# Side-chain choices in a minibinder against a SnoaL-like protein

The target, a SnoaL-like protein from Rhizobium: MGSVEKSFNLTGVWDGIYNYPAKYEIPESHFLATLIEFGGSFSGSIHETMQRRAHRGVKAYASVEGRRDGDLVTFVKRYDGGGLSHSVHYEGHLSPDGCEIEGHWHIPHDDPARVFAGRFLMIRHRLGKTQRALVERFEYTGP

The starting design, an 80-residue minibinder: VEKSEVQLTKEEALRMFNTMLEMYKRQLEKLKSVEDKKELISEFRNLINYAAELLFSDEKDVQEAKRIMNEKIDELFKQV

In silico complex, binder last:
Amino acid sequence: MGSVEKSFNLTGVWDGIYNYPAKYEIPESHFLATLIEFGGSFSGSIHETMQRRAHRGVKAYASVEGRRDGDLVTFVKRYDGGGLSHSVHYEGHLSPDGCEIEGHWHIPHDDPARVFAGRFLMIRHRLGKTQRALVERFEYTGP
Amino acid sequence: VEKSEVQLTKEEALRMFNTMLEMYKRQLEKLKSVEDKKELISEFRNLINYAAELLFSDEKDVQEAKRIMNEKIDELFKQV
């Protein structure tokens, strides 16, 4: 039985997009993440432009703490000035080429009917890539 | 070298970089090996230099951000 090579890590700059449940009619949010991974743990920062109606166009900053085990990637996003109740949990999978992370996010709640969740996609930034390519890729992967 | 279409102001990018620095300090404190610490410092420096090239449209801003952040990284290196 051969071992799987674990040479890719998350260190880099990532362009991201996430959505909301369709019933809320909230536009997708774009974000930029800068991540550094060492020893299976990673951390970083996020800049995003909020799309929720009360905060549309407002810039938001967040920290990231997470772990990678093979292709499984999990992290918590914490907005500046928010408490633990404002943490967003992300869980996804790193693509075989190490350039994409796709999965779901949620905001935990004791009442299952009040759990807020959606999808996300992150693409490792390479010079020359654009947000249009990110949106096209996100829509292709569908529900 | 082509720039990202995602454009941040200098203040916005430096704020992101400062958050990274604080998170990076926490990672650094968890490491026991001097060699691992030196490797992480090198990786962070490379990441910051790369990110500055991507995120700023003005070359003066790129170079200023690199200078500012590398001075902060150099201060951390003295503590290792």

The site lies mostly on the target's β-strands. Binder helix 1 crosses target Ser43, Gly44 and Ser45, with charged target residues Lys59, Glu65 and Asp80 nearby. Helix 2 meets a more hydrophobic surface that includes target Val13, Ile36 and Phe38.

All structures and binding effects here are computed predictions, not experimental findings. Each variant is built on and compared with the reference, the best design so far, which is initially the starting design. Residues belong to the binder unless marked as the target's.

## Contacts toward the helix ends

We begin by mutating glutamine 27 to isoleucine. Gln27, in helix 1, hydrogen-bonds to target Ser43. The mutation likely disfavors complex formation. Ile27 rests against target Phe38 instead, the binder shifts, and Met16 loses its backbone hydrogen bond to target Ser45. The polar side chain may help hold the helix in register.

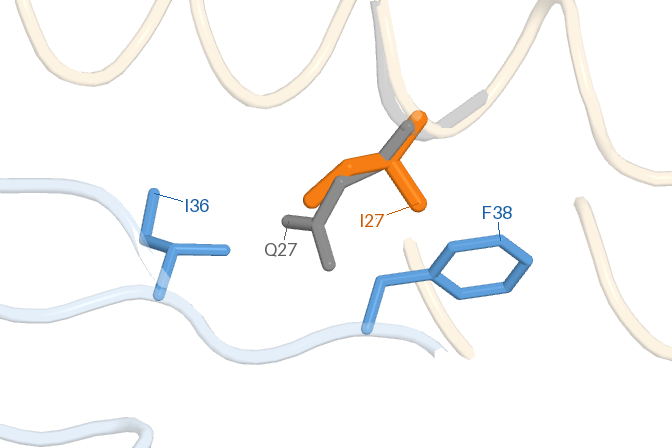
Glutamine 27 (gray) to isoleucine (orange) near target Ile36 and Phe38 (blue), with the old binder overlaid on the new pose. The close-ups each come from a single predicted structure, whose polar contacts are dashed; some don't hold up in repeat predictions, and the text doesn't count them.

In helix 2, Glu39 lies against target Phe38. When glutamate 39 to methionine is introduced into the reference, predicted binding is essentially unchanged. Methionine meets the same ring, which apparently accepts either side chain.

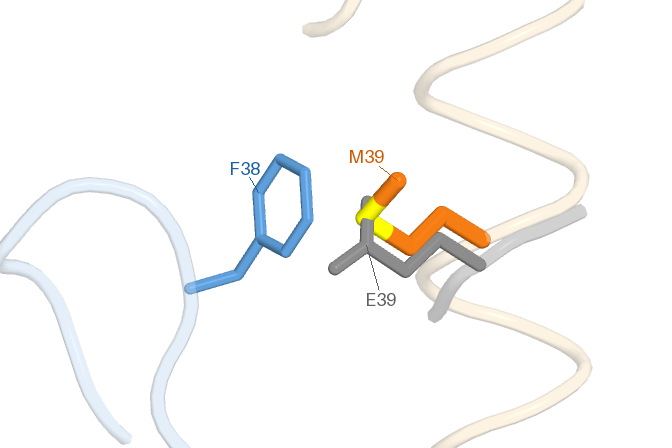
Glutamate 39 to methionine, beside target Phe38.

Glu12, in helix 1, forms a salt bridge with target Lys59 and touches target Tyr61. With glutamate 12 to methionine, modelled binding weakens sharply. Met12 still reaches the lysine but cannot pair with its charge, and the binder shifts. Losing the ion pair is a plausible cause.

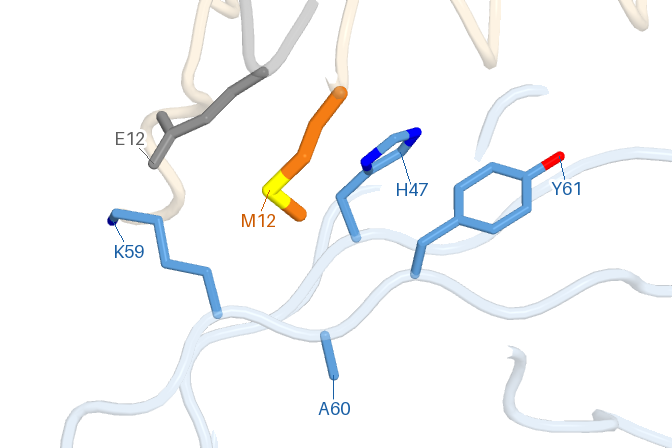
Glutamate 12 to methionine, with target His47, Lys59 and Tyr61.

Leu55, in helix 2, contacts target Leu32. Mutating leucine 55 to tryptophan likely leaves complex formation unaffected. The indole only grazes target Leu32 and Thr34, while Val6 picks up contact with that leucine. The extra bulk seems to find little use.

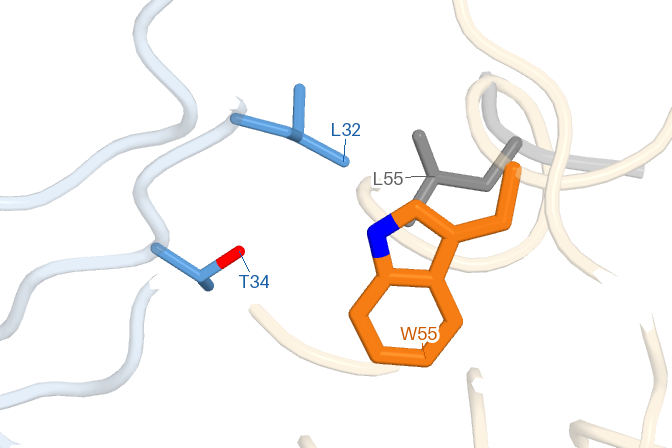
Leucine 55 to tryptophan, near target Leu32 and Thr34.

## Helix 1 across the sheet

Met20 sits over target Thr34 and Gly44. When methionine 20 to alanine is introduced, computed binding improves, and this variant becomes the reference. Alanine itself makes scant contact, but Met16 now reaches target Ala33, and Tyr24 reaches target Ser43 and Gly44. A small residue probably lets its neighbors settle onto the sheet.

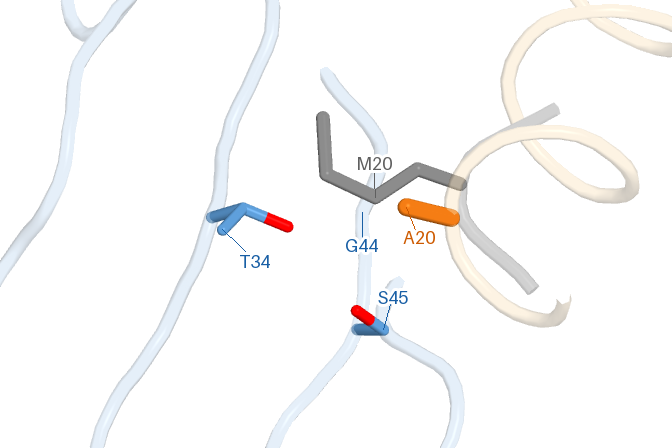
Methionine 20 to alanine, over target Thr34, Gly44 and Ser45.

The new Ala20 only brushes target Thr34, Gly44 and Ser45. With alanine 20 to leucine, predicted binding weakens. Leucine makes the contacts methionine made, while Met16 loses target Ala33 and Tyr24 loses target Ser43. This supports the idea that bulk here holds the neighbors away.

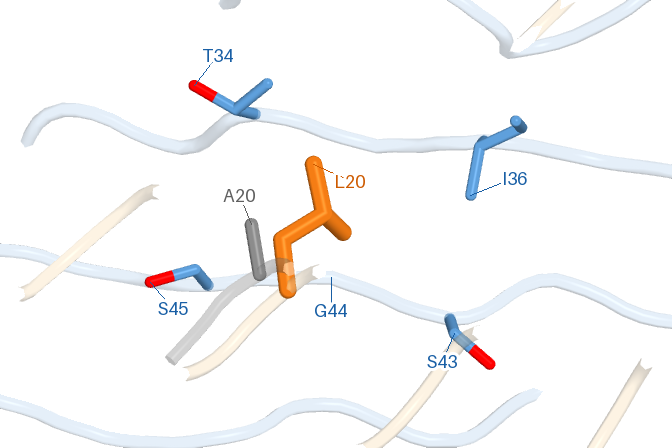
Alanine 20 to leucine, with target Thr34, Ser43 and Gly44.

The next variant combines arginine 15 to lysine with methionine 16 to phenylalanine. Arg15 touches target Tyr61 and forms a salt bridge with target Asp80, while Met16 spans target Leu32, Ala33 and Ser45 through His47. The pair likely leaves complex formation unaffected. Lys15 keeps the tyrosine contact without the salt bridge, and Phe16 adds target Thr34. Both may be tolerated, or their effects may cancel.

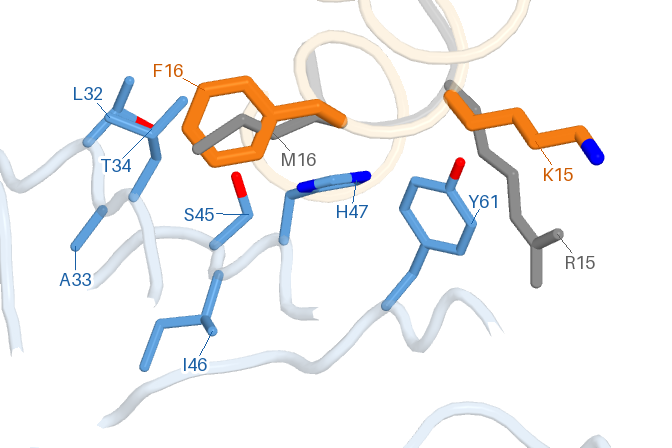
Arginine 15 to lysine and methionine 16 to phenylalanine, with target Leu32, Thr34, His47 and Tyr61.

## The N-terminal loop and the two helix faces

Leu8, in the loop before helix 1, rests on target His47. When leucine 8 to asparagine is introduced, binding is expected to be much weaker. Asn8 keeps that contact and even hydrogen-bonds to the histidine, but Ser4 loses its bond to target His125. An amide is costly to pull out of water, so the new bond may not repay the loss of a nonpolar side chain.

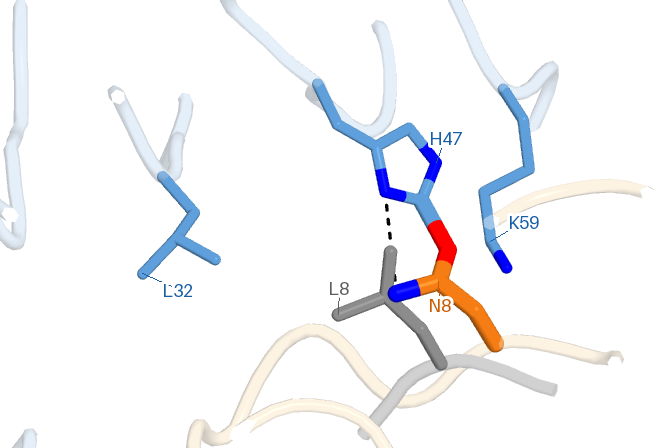
Leucine 8 to asparagine, near target Leu32, His47 and Lys59.

Arg15 still engages target Tyr61 and Asp80 in the reference. With arginine 15 to tryptophan, modelled binding weakens. Trp15 retains only the tyrosine contact. The lysine variant also lacks the salt bridge, yet holds steady, so lost positive charge or added bulk may matter more than that particular bond.

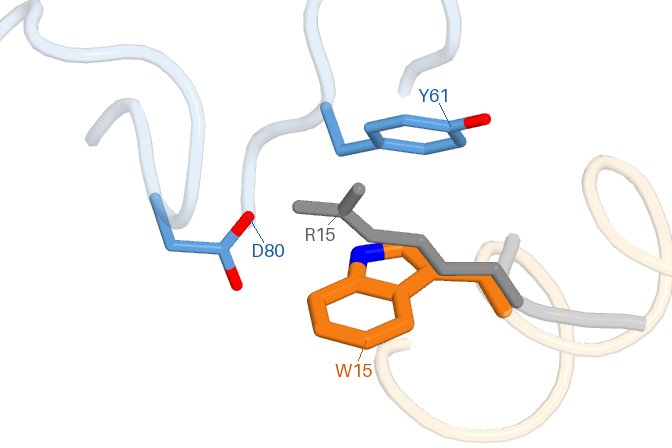
Arginine 15 to tryptophan, beside target Tyr61 and Asp80.

On helix 2, Leu47 contacts target Gly12 and Ile36. Mutating leucine 47 to glycine likely disfavors complex formation strongly. Gly47 hardly reaches the target, and Tyr50 loses target Val13. Glycine probably both leaves a gap and destabilizes the helix.

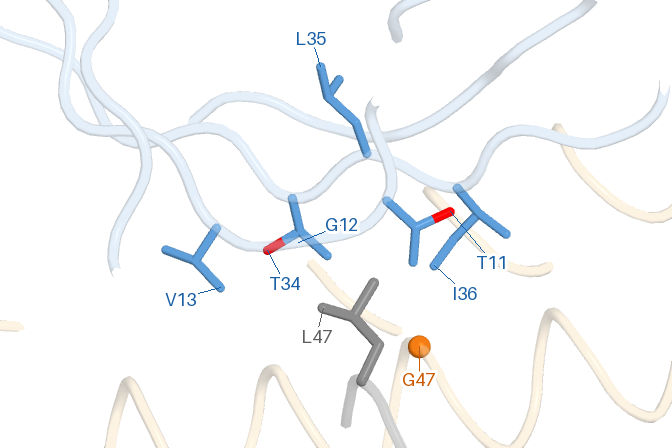
Leucine 47 to glycine, with target Gly12, Val13 and Ile36.

Threonine 19 to isoleucine now comes together with glutamate 39 to methionine. Thr19, in helix 1, touches target Ser45 and Ser63, and Glu39 touches target Phe38. When both are introduced, predicted binding improves, and both pass into the new reference.

Ile19 extends to target Tyr61 and Asp80, while Met39 only skims target Phe38. Arg15 gains a hydrogen bond to the backbone of target Asp80, and Lys30 a salt bridge with target Glu65. Since Met39 alone is neutral in the starting design, the larger nonpolar surface of Ile19 is the likelier cause.

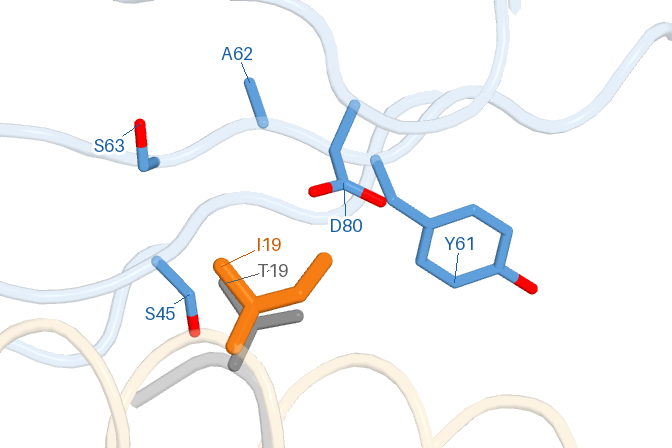
Threonine 19 to isoleucine, among target Ser45, Tyr61, Ser63 and Asp80.

Glu12 remains paired with target Lys59, next to target Tyr61. With glutamate 12 to tryptophan, computed binding weakens greatly. The indole touches both residues, but contact apparently cannot substitute for complementary charge.

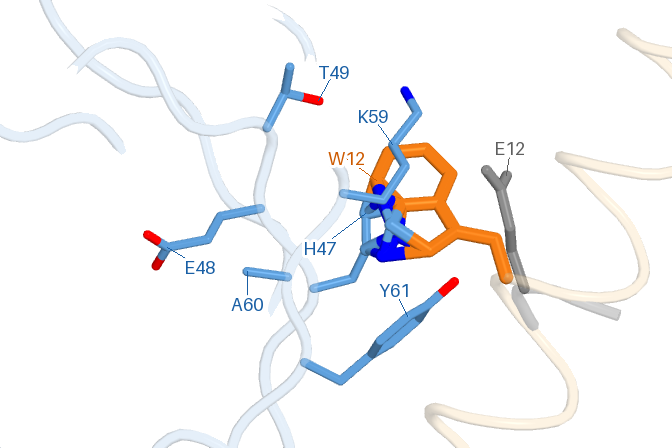
Glutamate 12 to tryptophan, with target His47, Lys59 and Tyr61.

## Around target Thr34 and Ile36

Consider tyrosine 24 to tryptophan together with leucine 47 to asparagine. Tyr24, in helix 1, covers target Ile36, Ser43 and Gly44, and Leu47 meets target Gly12 and Ile36. The combination likely has little effect on complex formation. Trp24 adds target Thr34 and a hydrogen bond to the backbone of target Ser43. Asn47 hydrogen-bonds to target Thr34 and the backbone of target Leu35. These bonds may merely offset the cost of burying polar groups, though the two mutations cannot be judged separately.

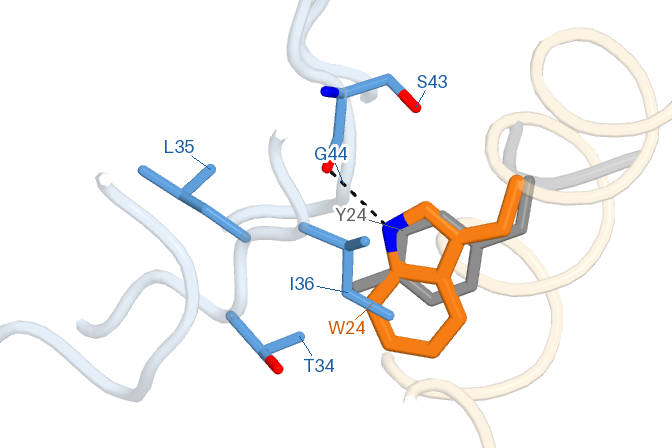
Tyrosine 24 to tryptophan, with target Thr34, Ile36 and Ser43.

Met16 now spans target Leu32 through Thr34 and Ser45 through His47. When methionine 16 to phenylalanine is introduced alone, predicted binding is essentially unchanged. The ring keeps these contacts and adds target Tyr61, and the backbone hydrogen bond to target Ser45 persists. Either hydrophobic side chain seems to fill the space adequately.

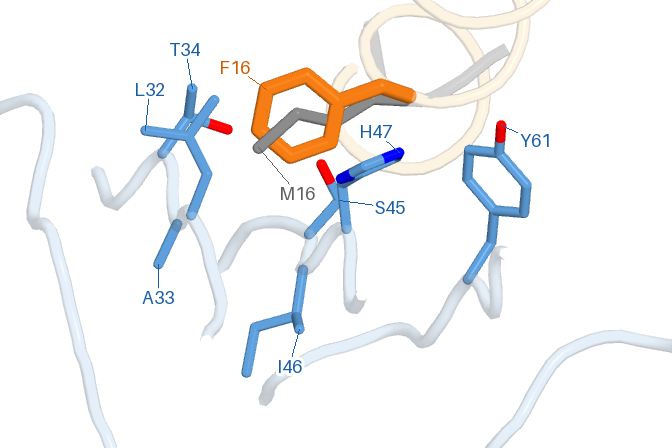
Methionine 16 to phenylalanine, among target Leu32, Ser45, His47 and Tyr61.

Ala20 lies on target Gly44, and Tyr50, in helix 2, on target Val13. With alanine 20 to asparagine plus tyrosine 50 to tryptophan, modelled binding weakens. Trp50 keeps the valine contact. Asn20 hydrogen-bonds to target Ser45 and the backbone of target Thr34, but Met16 loses target Ala33, and Tyr24 loses target Ile36 and Gly44. This resembles the apparent crowding with Leu20, although Trp50 may also contribute.

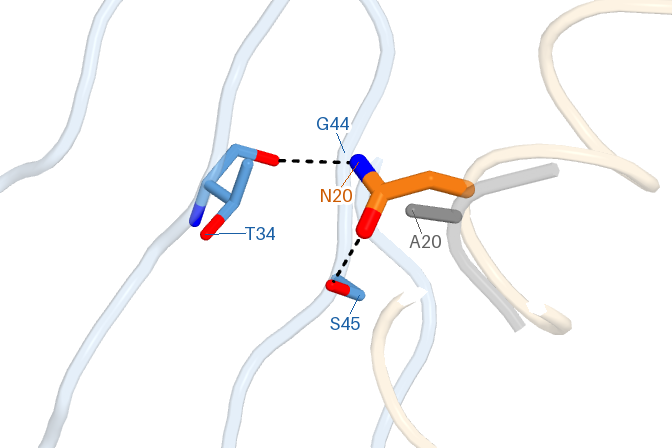
Alanine 20 to asparagine, over target Thr34, Gly44 and Ser45.

Mutating tyrosine 24 to leucine replaces the ring that covers target Ile36, Ser43 and Gly44. It likely favors complex formation, and the variant becomes the reference. Leu24 keeps only target Ile36, which Leu40 now contacts and Leu47 no longer does. A compact aliphatic group may fit better here, but the contacts alone do not explain the gain.

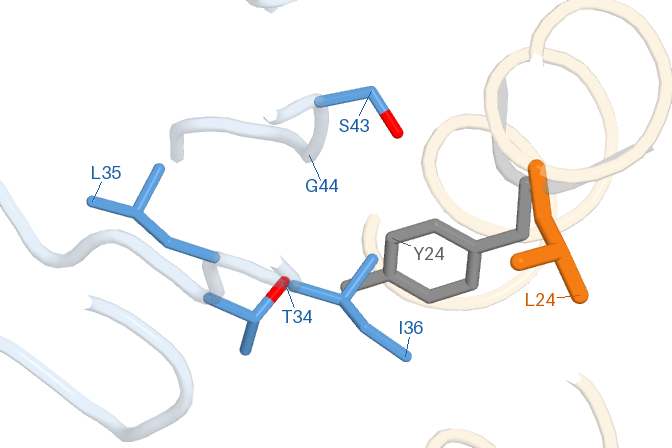
Tyrosine 24 to leucine, with target Ile36, Ser43 and Gly44.

## The flanks of helix 1

Met23 touches target Ser63 and Glu65, whereas Glu29 has no lasting contact with the target. When methionine 23 to glutamine and glutamate 29 to lysine are introduced, computed binding stays about the same. Gln23 keeps the serine and trades the glutamate contact for a hydrogen bond to the backbone of target Val64, perhaps an even exchange. Lys29 stays off the interface.

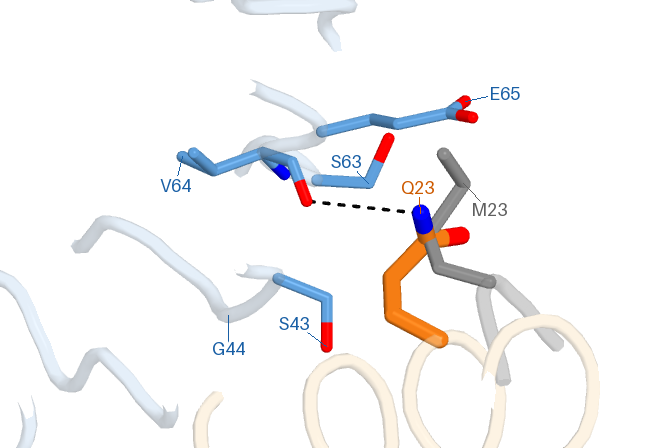
Methionine 23 to glutamine, near target Ser63, Val64 and Glu65.

Glu2, in the N-terminal loop, grazes target Leu127 and Gly128, while Glu12 holds its salt bridge to target Lys59. With glutamate 2 to lysine and glutamate 12 to phenylalanine, predicted binding weakens. Lys2 finds no stable partner, and Phe12 lies against target Lys59 and Tyr61 without an ion pair. The result fits the other mutations at position 12, though a role for Lys2 cannot be excluded.

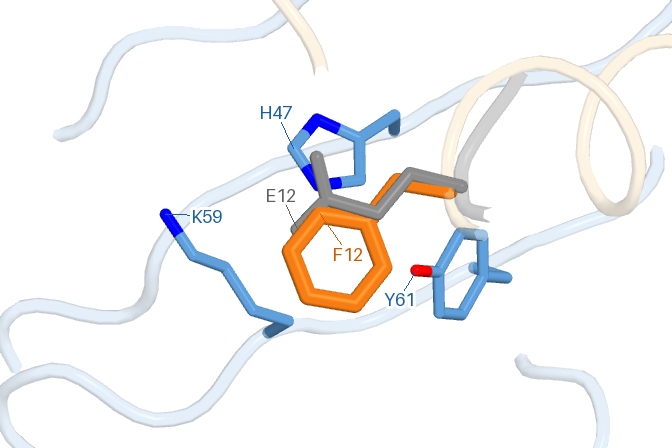
Glutamate 12 to phenylalanine, with target His47, Lys59 and Tyr61.

Phe17 makes only glancing contact with target Thr34 and Ser45. Mutating phenylalanine 17 to tryptophan likely leaves complex formation unaffected. Trp17 rests on target Thr34 and hydrogen-bonds to it, but Met16 loses target Ala33, which may offset the gain.

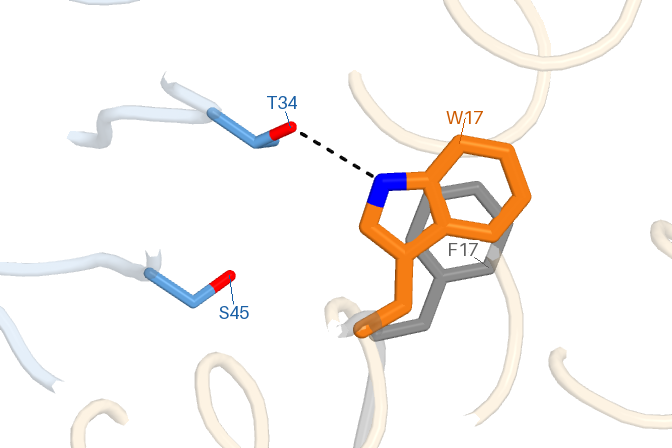
Phenylalanine 17 to tryptophan, beside target Thr34 and Ser45.

## The interface as a whole

The best design overall carries four mutations: methionine 20 to alanine, threonine 19 to isoleucine, glutamate 39 to methionine and tyrosine 24 to leucine. It is predicted to bind far better than the starting design, and its interface is modelled with confidence.

Its sequence: VEKSEVQLTKEEALRMFNIALEMLKRQLEKLKSVEDKKMLISEFRNLINYAAELLFSDEKDVQEAKRIMNEKIDELFKQV

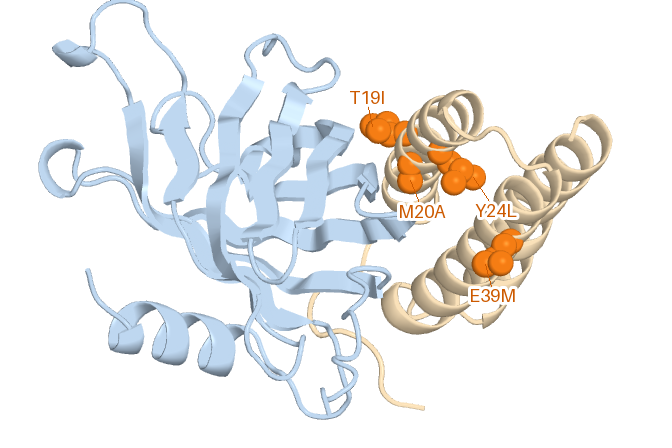
The final complex, with the target pale blue, the binder pale orange and the side chains that differ from the start as orange spheres.

Along helix 1, the predictions favor a small residue at position 20, over target Gly44, surrounded by hydrophobic side chains: methionine or phenylalanine at 16, isoleucine at 19 and leucine at 24. Around this core they favor glutamate at 12 for target Lys59, a positive residue at 15 near target Asp80, and glutamine at 27 for target Ser43. They also favor leucine at 8 against target His47, and leucine over glycine at 47. Positions 39 and 55 tolerate the alternatives tried.

The predictions argue against bulk at 20, uncharged hydrophobic residues at 12, tryptophan at 15, isoleucine at 27, asparagine at 8 and glycine at 47. On this target they appear to reward close fit and matched charge more than extra hydrogen bonds or larger rings.